A nanobody against an acidic face of acyl carrier protein

The site on this Bacteroidota acyl carrier protein poses two chemical problems at once. Its helices expose phenylalanine, leucine, isoleucine and methionine side chains, but these sit among aspartates and glutamates. A binder has to cover the greasy patch without stranding carboxylates away from both water and a polar partner. All structures and outcomes here are computed, and none has been measured.

The target sequence is MERDELLEMAREEIFDKMHEFNYINNIEVIDDVREDSNLSSDLAMDIFDLLEVLMGIEEKMDIRIPDDVFGDKSVDELTVGIFVDMLYDWFKSK

The starting nanobody is QVQLQESGGGLVQAGGSLRLSCAASGNISGVRFYGWYRQAPGKEREFVAAILNSGGTYYADSVKGRFTISRDNAKNTVYLQMNSLKPEDTAVYYCASSNRLYWGQGTQVTVSS

This is the structural model for those sequences.
């Protein structure tokens, strides 16, 4: 799997989760999931949102991603790009 | 299809401790993680802690070192041990599962100074 393929999968999962959540909870729709978007400050994600996105990626790829893949980083330390880089690095190491 | 029932809230003085419980029932075989959120008056709901089926745990910075999330698989119950409580911890605490579309009624925690 190439990084660009993982990036697009991640964008789709984040967008789908945020649109699903926003619709049900009447929260403003996020228009764009950019690589430089901060998961917390720009996309209003918390750790539950992040874990649900991970589960979506796991399902699409039929794999299990380690719970500690992001180490000590909090959601507010992650952009979409950093999120994808850390997942991509893990995929290459396994 | 998952039912979550919180309990264990109450009134406690600052520096005190409480243990919250969340009993899970229904079709729980698909649940990958559980956690706790809280909402103080006039504030948005905030993440507190999560525990994955694998045993991994996550905490909000504001509660690290004071709160411990745990799980009893035999009882299908998730716990939040809250130590060194502060007035800022005053909130309604909600249990949540990996599908956050449904939450319980919550349990009130009030920390007096």
């Amino acid at each position: 799997m190439e990084r660009d393929e993982l990036l697009e999968m991640a964008r789709e999962e984040i967008f789908d989760k945020m649109h699903e959540f926003n619709y049900i909870n009447n929260i403003e729709v996020i228009d764009d999931v950019r690589e430089d978007s901060n998961l917390s400050s720009d996309l209003a994600m918390d750790i539950f949102d992040l874990l649900e996105v991970l589960m979506g990626i796991e399902e699409k790829m039929d794999i299990r991603i380690p719970d500690d893949v992001f180490g000590d980083k909090s959601v507010d330390e992650l952009t979409v790009g950093i999120f994808v880089d850390m997942l991509y690095d893990w995929f290459k190491s396994k | 299809q998952v039912q979550l029932q919180e309990s264990g809230g109450g009134l406690v003085q600052a520096g005190g401790s409480l243990r919250l419980s969340c009993a899970a029932s229904g079709n729980i075989s698909g649940v990958r993680f559980y956690g706790w959120y809280r909402q103080a008056p006039g504030k948005e709901r905030e993440f507190v802690a999560a525990i994955l089926n694998s045993g991994g745990t996550y905490y909000a910075d504001s509660v690290k070192g004071r709160f411990t999330i745990s799980r009893d698989n035999a009882k299908n119950t998730v716990y939040l041990q809250m130590n060194s409580l502060k007035p800022e911890d005053t909130a309604v605490y909600y249990c949540a599962s990996s599908n956050r579309l449904y939450w319980g009624q919550g349990t009130q925690v009030t920390v007096s100074s």

Numbering runs sequentially along each chain, with no antibody scheme applied. At the start, the binder's Phe33, Tyr37, Phe47, Ala50 and Ala96 gather around the target's Phe48, while its Arg32 and Arg100 form salt bridges to nearby acids. Every mutation is in the binder, and each candidate is built on the best design so far and compared with it.

The first candidate, N99T in CDR3, ranks level with the start. Asn99 only grazes the target's Glu52, and threonine finds no lasting partner, so little is at stake. The neighbouring binder residue Arg100 slips off the target's Phe48 at no evident cost. The start remains the best design so far.

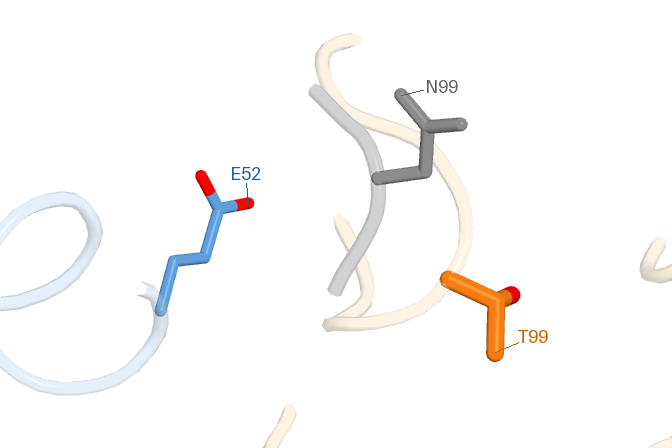
N99T beside the target's Glu52, with the old side chain in gray, the new one in orange and target residues in blue. Throughout, dashed lines are the polar contacts of just the one model drawn; the description keeps to bonds found in a majority of the models.

With R100Y and L101N together in CDR3, predicted affinity is essentially unchanged. Arg100 gives up salt bridges to the target's Asp46 and Asp49 and its contact with Phe48, Leu101 gives up the target's Ile24, and neither replacement engages. The contacts do not explain why so much can go so cheaply. Neither mutation is kept.

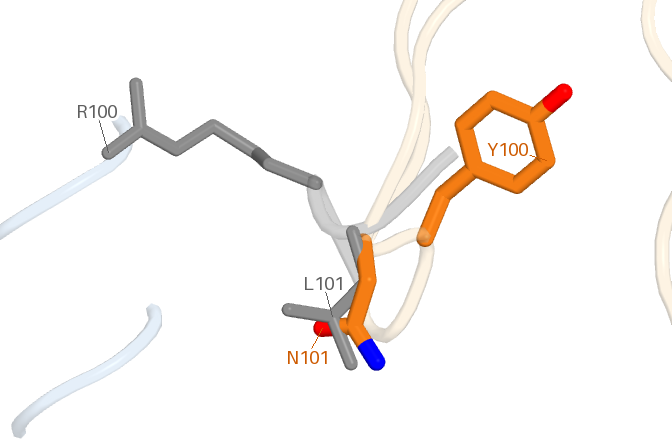
R100Y and L101N, with the old binder laid onto the new pose and no target residue near enough to draw.

Combining R32E in CDR1 with N99T makes the modelled interface deteriorate. Arg32 lies against the target's Met55 and pairs with Glu58, whereas the mutant cannot be placed with confidence. Since N99T alone is neutral, the charge reversal is the likely cause: it offers a carboxylate to a surface already crowded with them. The pair is dropped.

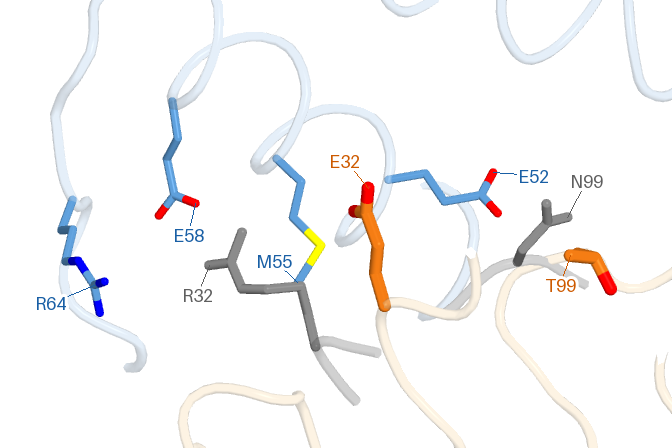
R32E and N99T with the target's Glu52, Met55, Glu58 and Arg64.

Y58V, in CDR2, ranks lower and is set aside. Tyr58 rests against the target's Ile47 and hydrogen-bonds to the backbone of Asp67. With valine the binding position becomes uncertain, plausibly because a short aliphatic side chain has neither the reach nor the hydroxyl for that double job.

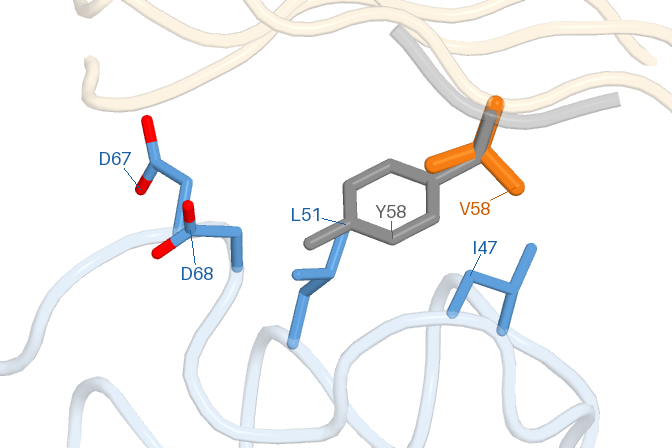
Y58V with the target's Ile47, Leu51, Asp67 and Asp68.

L101R leaves the modelled interface about as good as before and is not adopted. Leucine's contact with the target's Ile24 disappears, and arginine settles on no partner. Positive charge apparently earns little here just by being near an acidic protein.

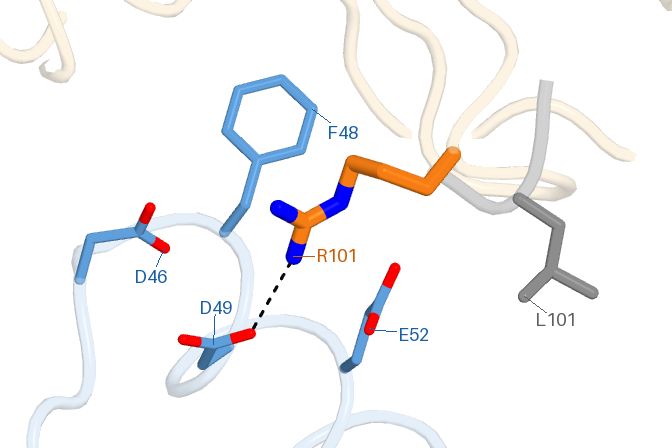
L101R with the target's Asp46, Phe48, Asp49 and Glu52, the old binder laid onto the new pose.

Predicted affinity falls with Y58L and L101K, so both are discarded. No reliable arrangement emerges to replace the contacts of Tyr58 with the target's Ile47 and Asp67, or of Leu101 with Ile24. The mutations are not separated, but position 101 tolerates arginine and position 58 suffers with valine, which points toward the loss of tyrosine.

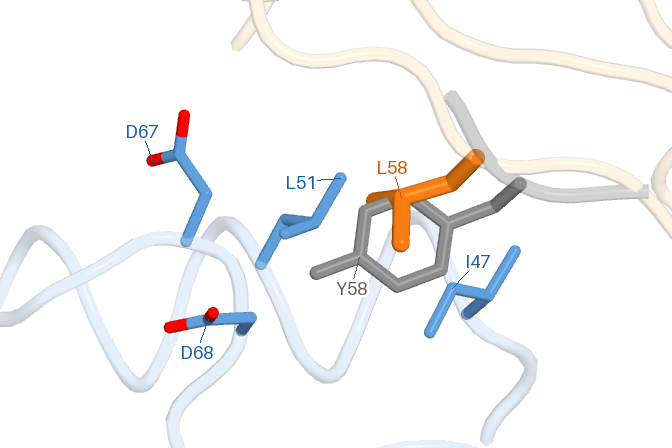
Y58L with the target's Ile47, Leu51, Asp67 and Asp68.

The CDR2 pair L52I and G56R ranks alongside the start, which stays in place. Gly56 only brushes the target's Asp67, while arginine reaches the backbone of Gly71 and forms a salt bridge with Asp72. Meanwhile isoleucine at binder position 52 keeps leucine's contact with Asp67 but loses the target's Leu51. A gain and a loss may be cancelling.

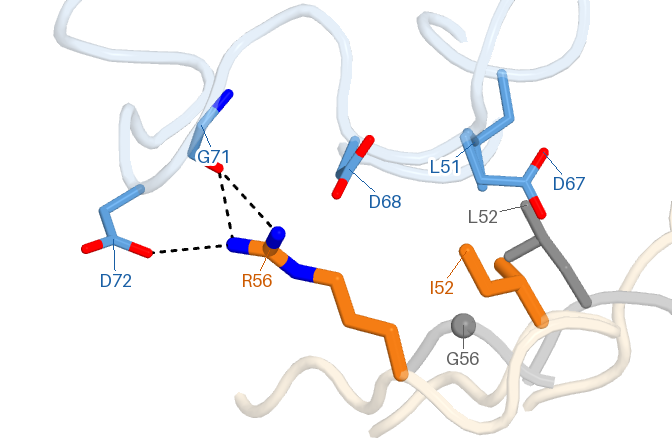
L52I and G56R with the target's Leu51, Asp67, Asp68, Gly71 and Asp72.

With G56R alone, the modelled interface improves, and this becomes the best design so far. Arg56 lies along the target's Asp67 and Asp68 and hydrogen-bonds to the backbone of Gly71. A long, positive hydrogen-bond donor suits an acidic loop that glycine could hardly reach. The comparison also suggests that L52I was offsetting this benefit.

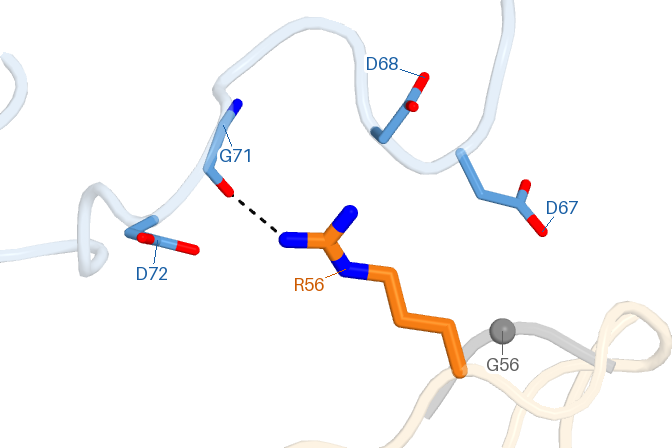
G56R with the target's Asp67, Asp68, Gly71 and Asp72.

The candidate carrying R32Y and R56M ranks lower than the G56R design and is not kept. Tyr32 stays on the target's Met55 and hydrogen-bonds to Asp67, but the salt bridge to Glu58 is gone. Met56 preserves the contacts with Asp67 and Asp68 without the bond to Gly71. Elsewhere the binder's Tyr58 gains a bond to the Asp67 backbone, but its Phe33 leaves Met55 and its Arg100 leaves Phe48 and Glu52. Removing two positive charges is a plausible cause, though the cost cannot be divided between them.

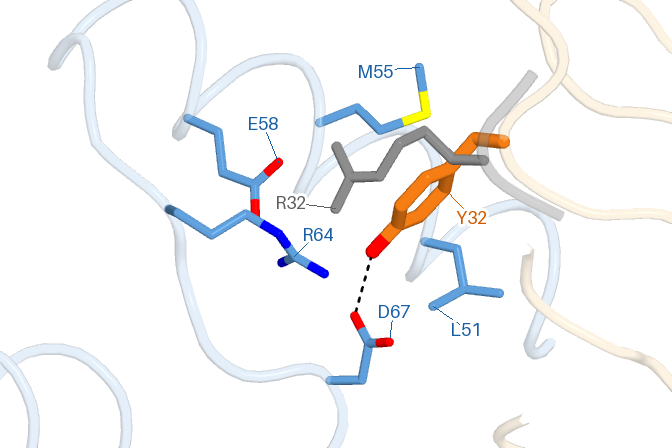
R32Y with the target's Leu51, Met55, Glu58, Arg64 and Asp67.

F33S in CDR1 and N99S in CDR3 together raise predicted affinity, and both are carried forward. Phe33 covers the target's Phe48, Leu51, Glu52 and Met55; serine retains Phe48 and Glu52 and adds a hydrogen bond to the latter. Ser99, where asparagine was nearly idle, hydrogen-bonds to the target's Lys17 and Asp49 and touches Phe48.

The whole pose shifts as well. The binder's Arg32 trades Glu58 for Glu59 and escapes the like charge of the target's Arg64, Arg56 takes over Glu58, and Leu52 moves from Leu51 to Met55. Small hydroxyl side chains may let the nanobody seat itself better among the charges, but neither serine can be credited alone.

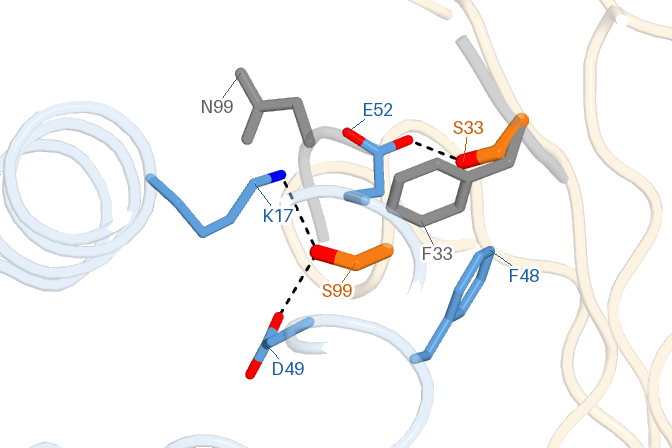
F33S and N99S with the target's Lys17, Phe48, Asp49 and Glu52, the old binder laid onto the new pose.

Adding V31I in CDR1 and T57I in CDR2 gives a design that ranks higher still and becomes the best design so far. Neither position holds a persistent target contact before or after. Nearby, the binder's Leu52 gains the target's Leu51 and Glu52, and its Ser54 gains Met55. Its Tyr37 no longer packs against Asp46, Arg56 eases off Arg64, and Tyr58 loses a hydrogen bond to Asp67. The effect is presumably indirect, perhaps through the shape of the loops.

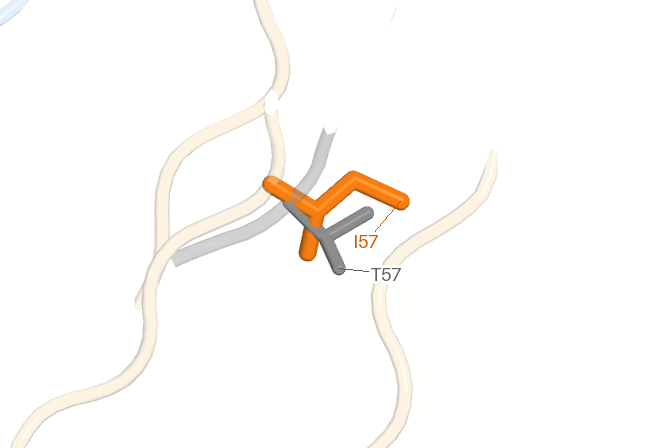
T57I, with no target residue near enough to draw.

Predicted affinity falls sharply with R56I, which is rejected. In the current pose Arg56 bridges the target's Glu58 and Asp67 and hydrogen-bonds to the backbone of Ile65, despite the nearby positive charge of Arg64. Isoleucine can form none of these bonds and only skims the area. A new hydrogen bond from the binder's Ser99 to Glu52 does not compensate.

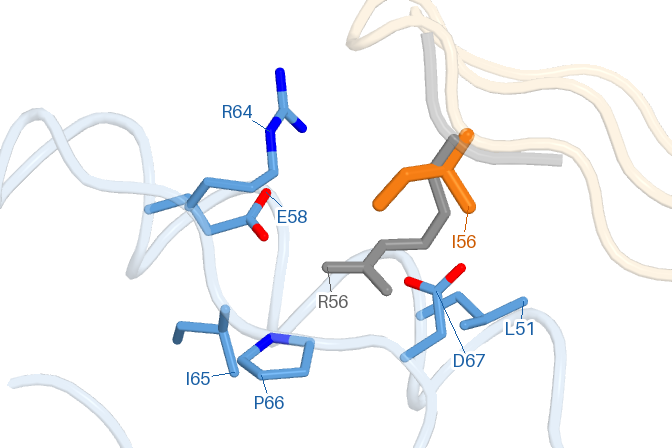
R56I with the target's Leu51, Glu58, Arg64, Ile65, Pro66 and Asp67.

S98R, in CDR3, makes no real difference to the ranking and is not retained. Ser98 lightly touches the target's Phe48 and Glu52, whereas arginine forms a salt bridge with Glu20, and the binder's Ser99 gains contacts with Asp49 and Glu52. The new ion pair may do little more than repay the cost of taking its charges away from water.

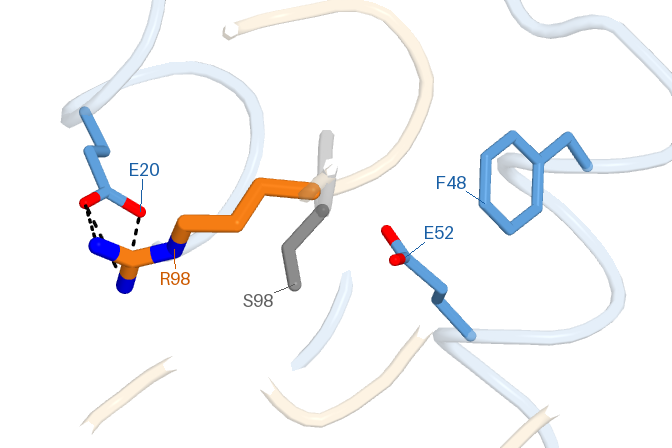
S98R with the target's Glu20, Phe48 and Glu52.

The modelled interface deteriorates with A96G and L101V in CDR3, so the best design so far stands. Position 96 is marginal to the target's Phe48 with either residue. Leu101 now lies against the target's Glu20 and Phe21, and valine exchanges these for Ile24. Lost packing or a more flexible loop could be responsible; the earlier tolerance at position 101 was seen before the pose shifted.

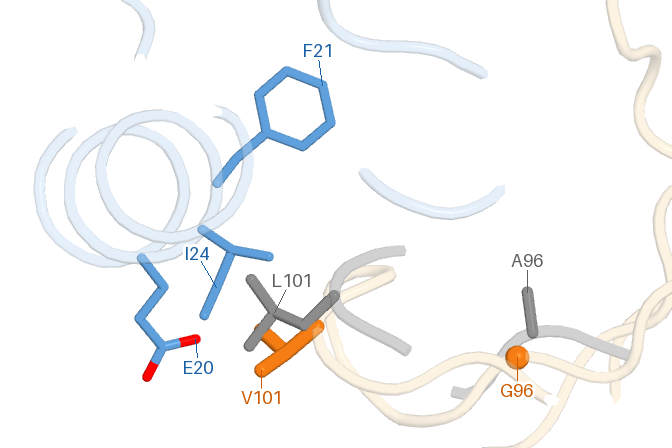
L101V and A96G with the target's Glu20, Phe21 and Ile24.

R56P ranks far lower and is discarded. Proline touches the target's Asp67 but forfeits arginine's salt bridges and its bond to the Ile65 backbone. The binder's Leu52, Ser54 and Tyr58 also lose Glu52, Met55 and Ile47 respectively, and new contacts from Tyr58 to Asp67 and Ser99 to Asp49 do not rescue it. Proline may distort CDR2, although isoleucine's result suggests that losing arginine is enough.

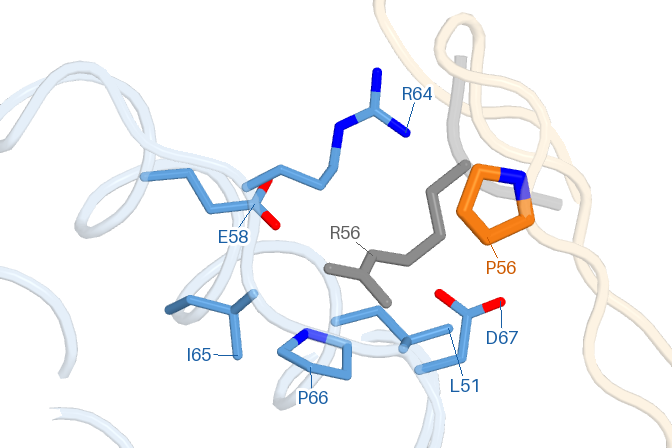
R56P with the target's Leu51, Glu58, Arg64, Ile65, Pro66 and Asp67.

Pairing R56G with S99T brings a steep fall in predicted affinity, and neither is kept. Glycine loses all of arginine's bonds to the target's Glu58, Ile65 and Asp67. Ser99 hydrogen-bonds to the target's Lys17 and, through its own backbone, to Glu52, which threonine merely grazes; the binder's Leu52 also leaves Glu52. Given the other results at position 56, glycine could account for the drop, so threonine's share is unknown.

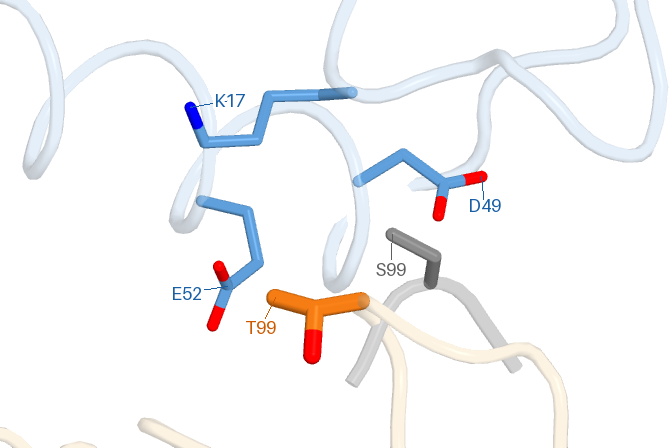
S99T with the target's Lys17, Asp49 and Glu52.

With L52I and Y58R, the modelled interface deteriorates markedly, and the pair is dropped. Ile52 keeps the target's Leu51 and Met55 while swapping Glu52 for Phe48, and the binder's Ser54 loses Met55. Arg58 touches the target's Ile47 and Leu51 just as tyrosine does. These modest changes do not explain so large a loss, but placing a charge against hydrocarbon without a salt bridge could be costly.

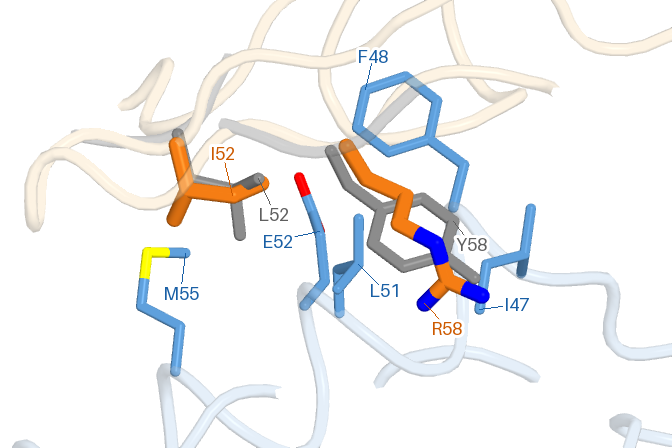
L52I and Y58R with the target's Ile47, Phe48, Leu51, Glu52 and Met55.

The best design overall carries V31I, F33S, G56R, T57I and N99S. It ranks far higher than the start, and its interface is predicted with confidence.

Its sequence is QVQLQESGGGLVQAGGSLRLSCAASGNISGIRSYGWYRQAPGKEREFVAAILNSGRIYYADSVKGRFTISRDNAKNTVYLQMNSLKPEDTAVYYCASSSRLYWGQGTQVTVSS

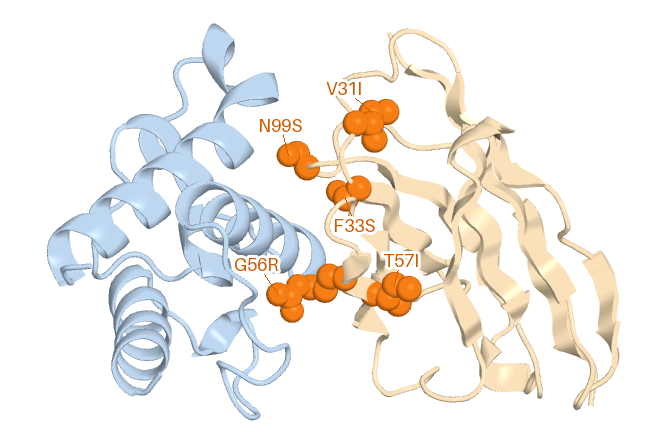
The whole final complex, with the target in pale blue, the binder in pale orange and side chains that differ from the start as orange spheres.

The predictions favor a binder that covers the target's hydrophobic patch and meets the surrounding acids at specific points. The binder's Tyr37, Phe47 and Ala50 enclose the target's Phe48, while its Leu52 and Tyr58 cover Ile47, Leu51 and Met55 between them. The clearest requirement is arginine at binder position 56, reaching the target's Glu58, Asp67 and Ile65 backbone. The binder's Arg32 pairs with Glu59 and its Arg100 with Asp46 and Asp49, although Arg100 appears dispensable in the starting design. Serines at binder positions 33 and 99 are favored as a pair, bonding to the target's Glu52 and Lys17, as are isoleucines at 31 and 57, which have no steady hold on the target.

The predictions argue against an uncharged residue at binder position 56, an acid at 32, and aliphatic or charged replacements for Tyr58. With less certainty, they also disfavor isoleucine at 52 and trimming 96 and 101 together. Extra arginine at 98 or 101 brings no predicted gain, so positive charge seems to pay only where it is well placed.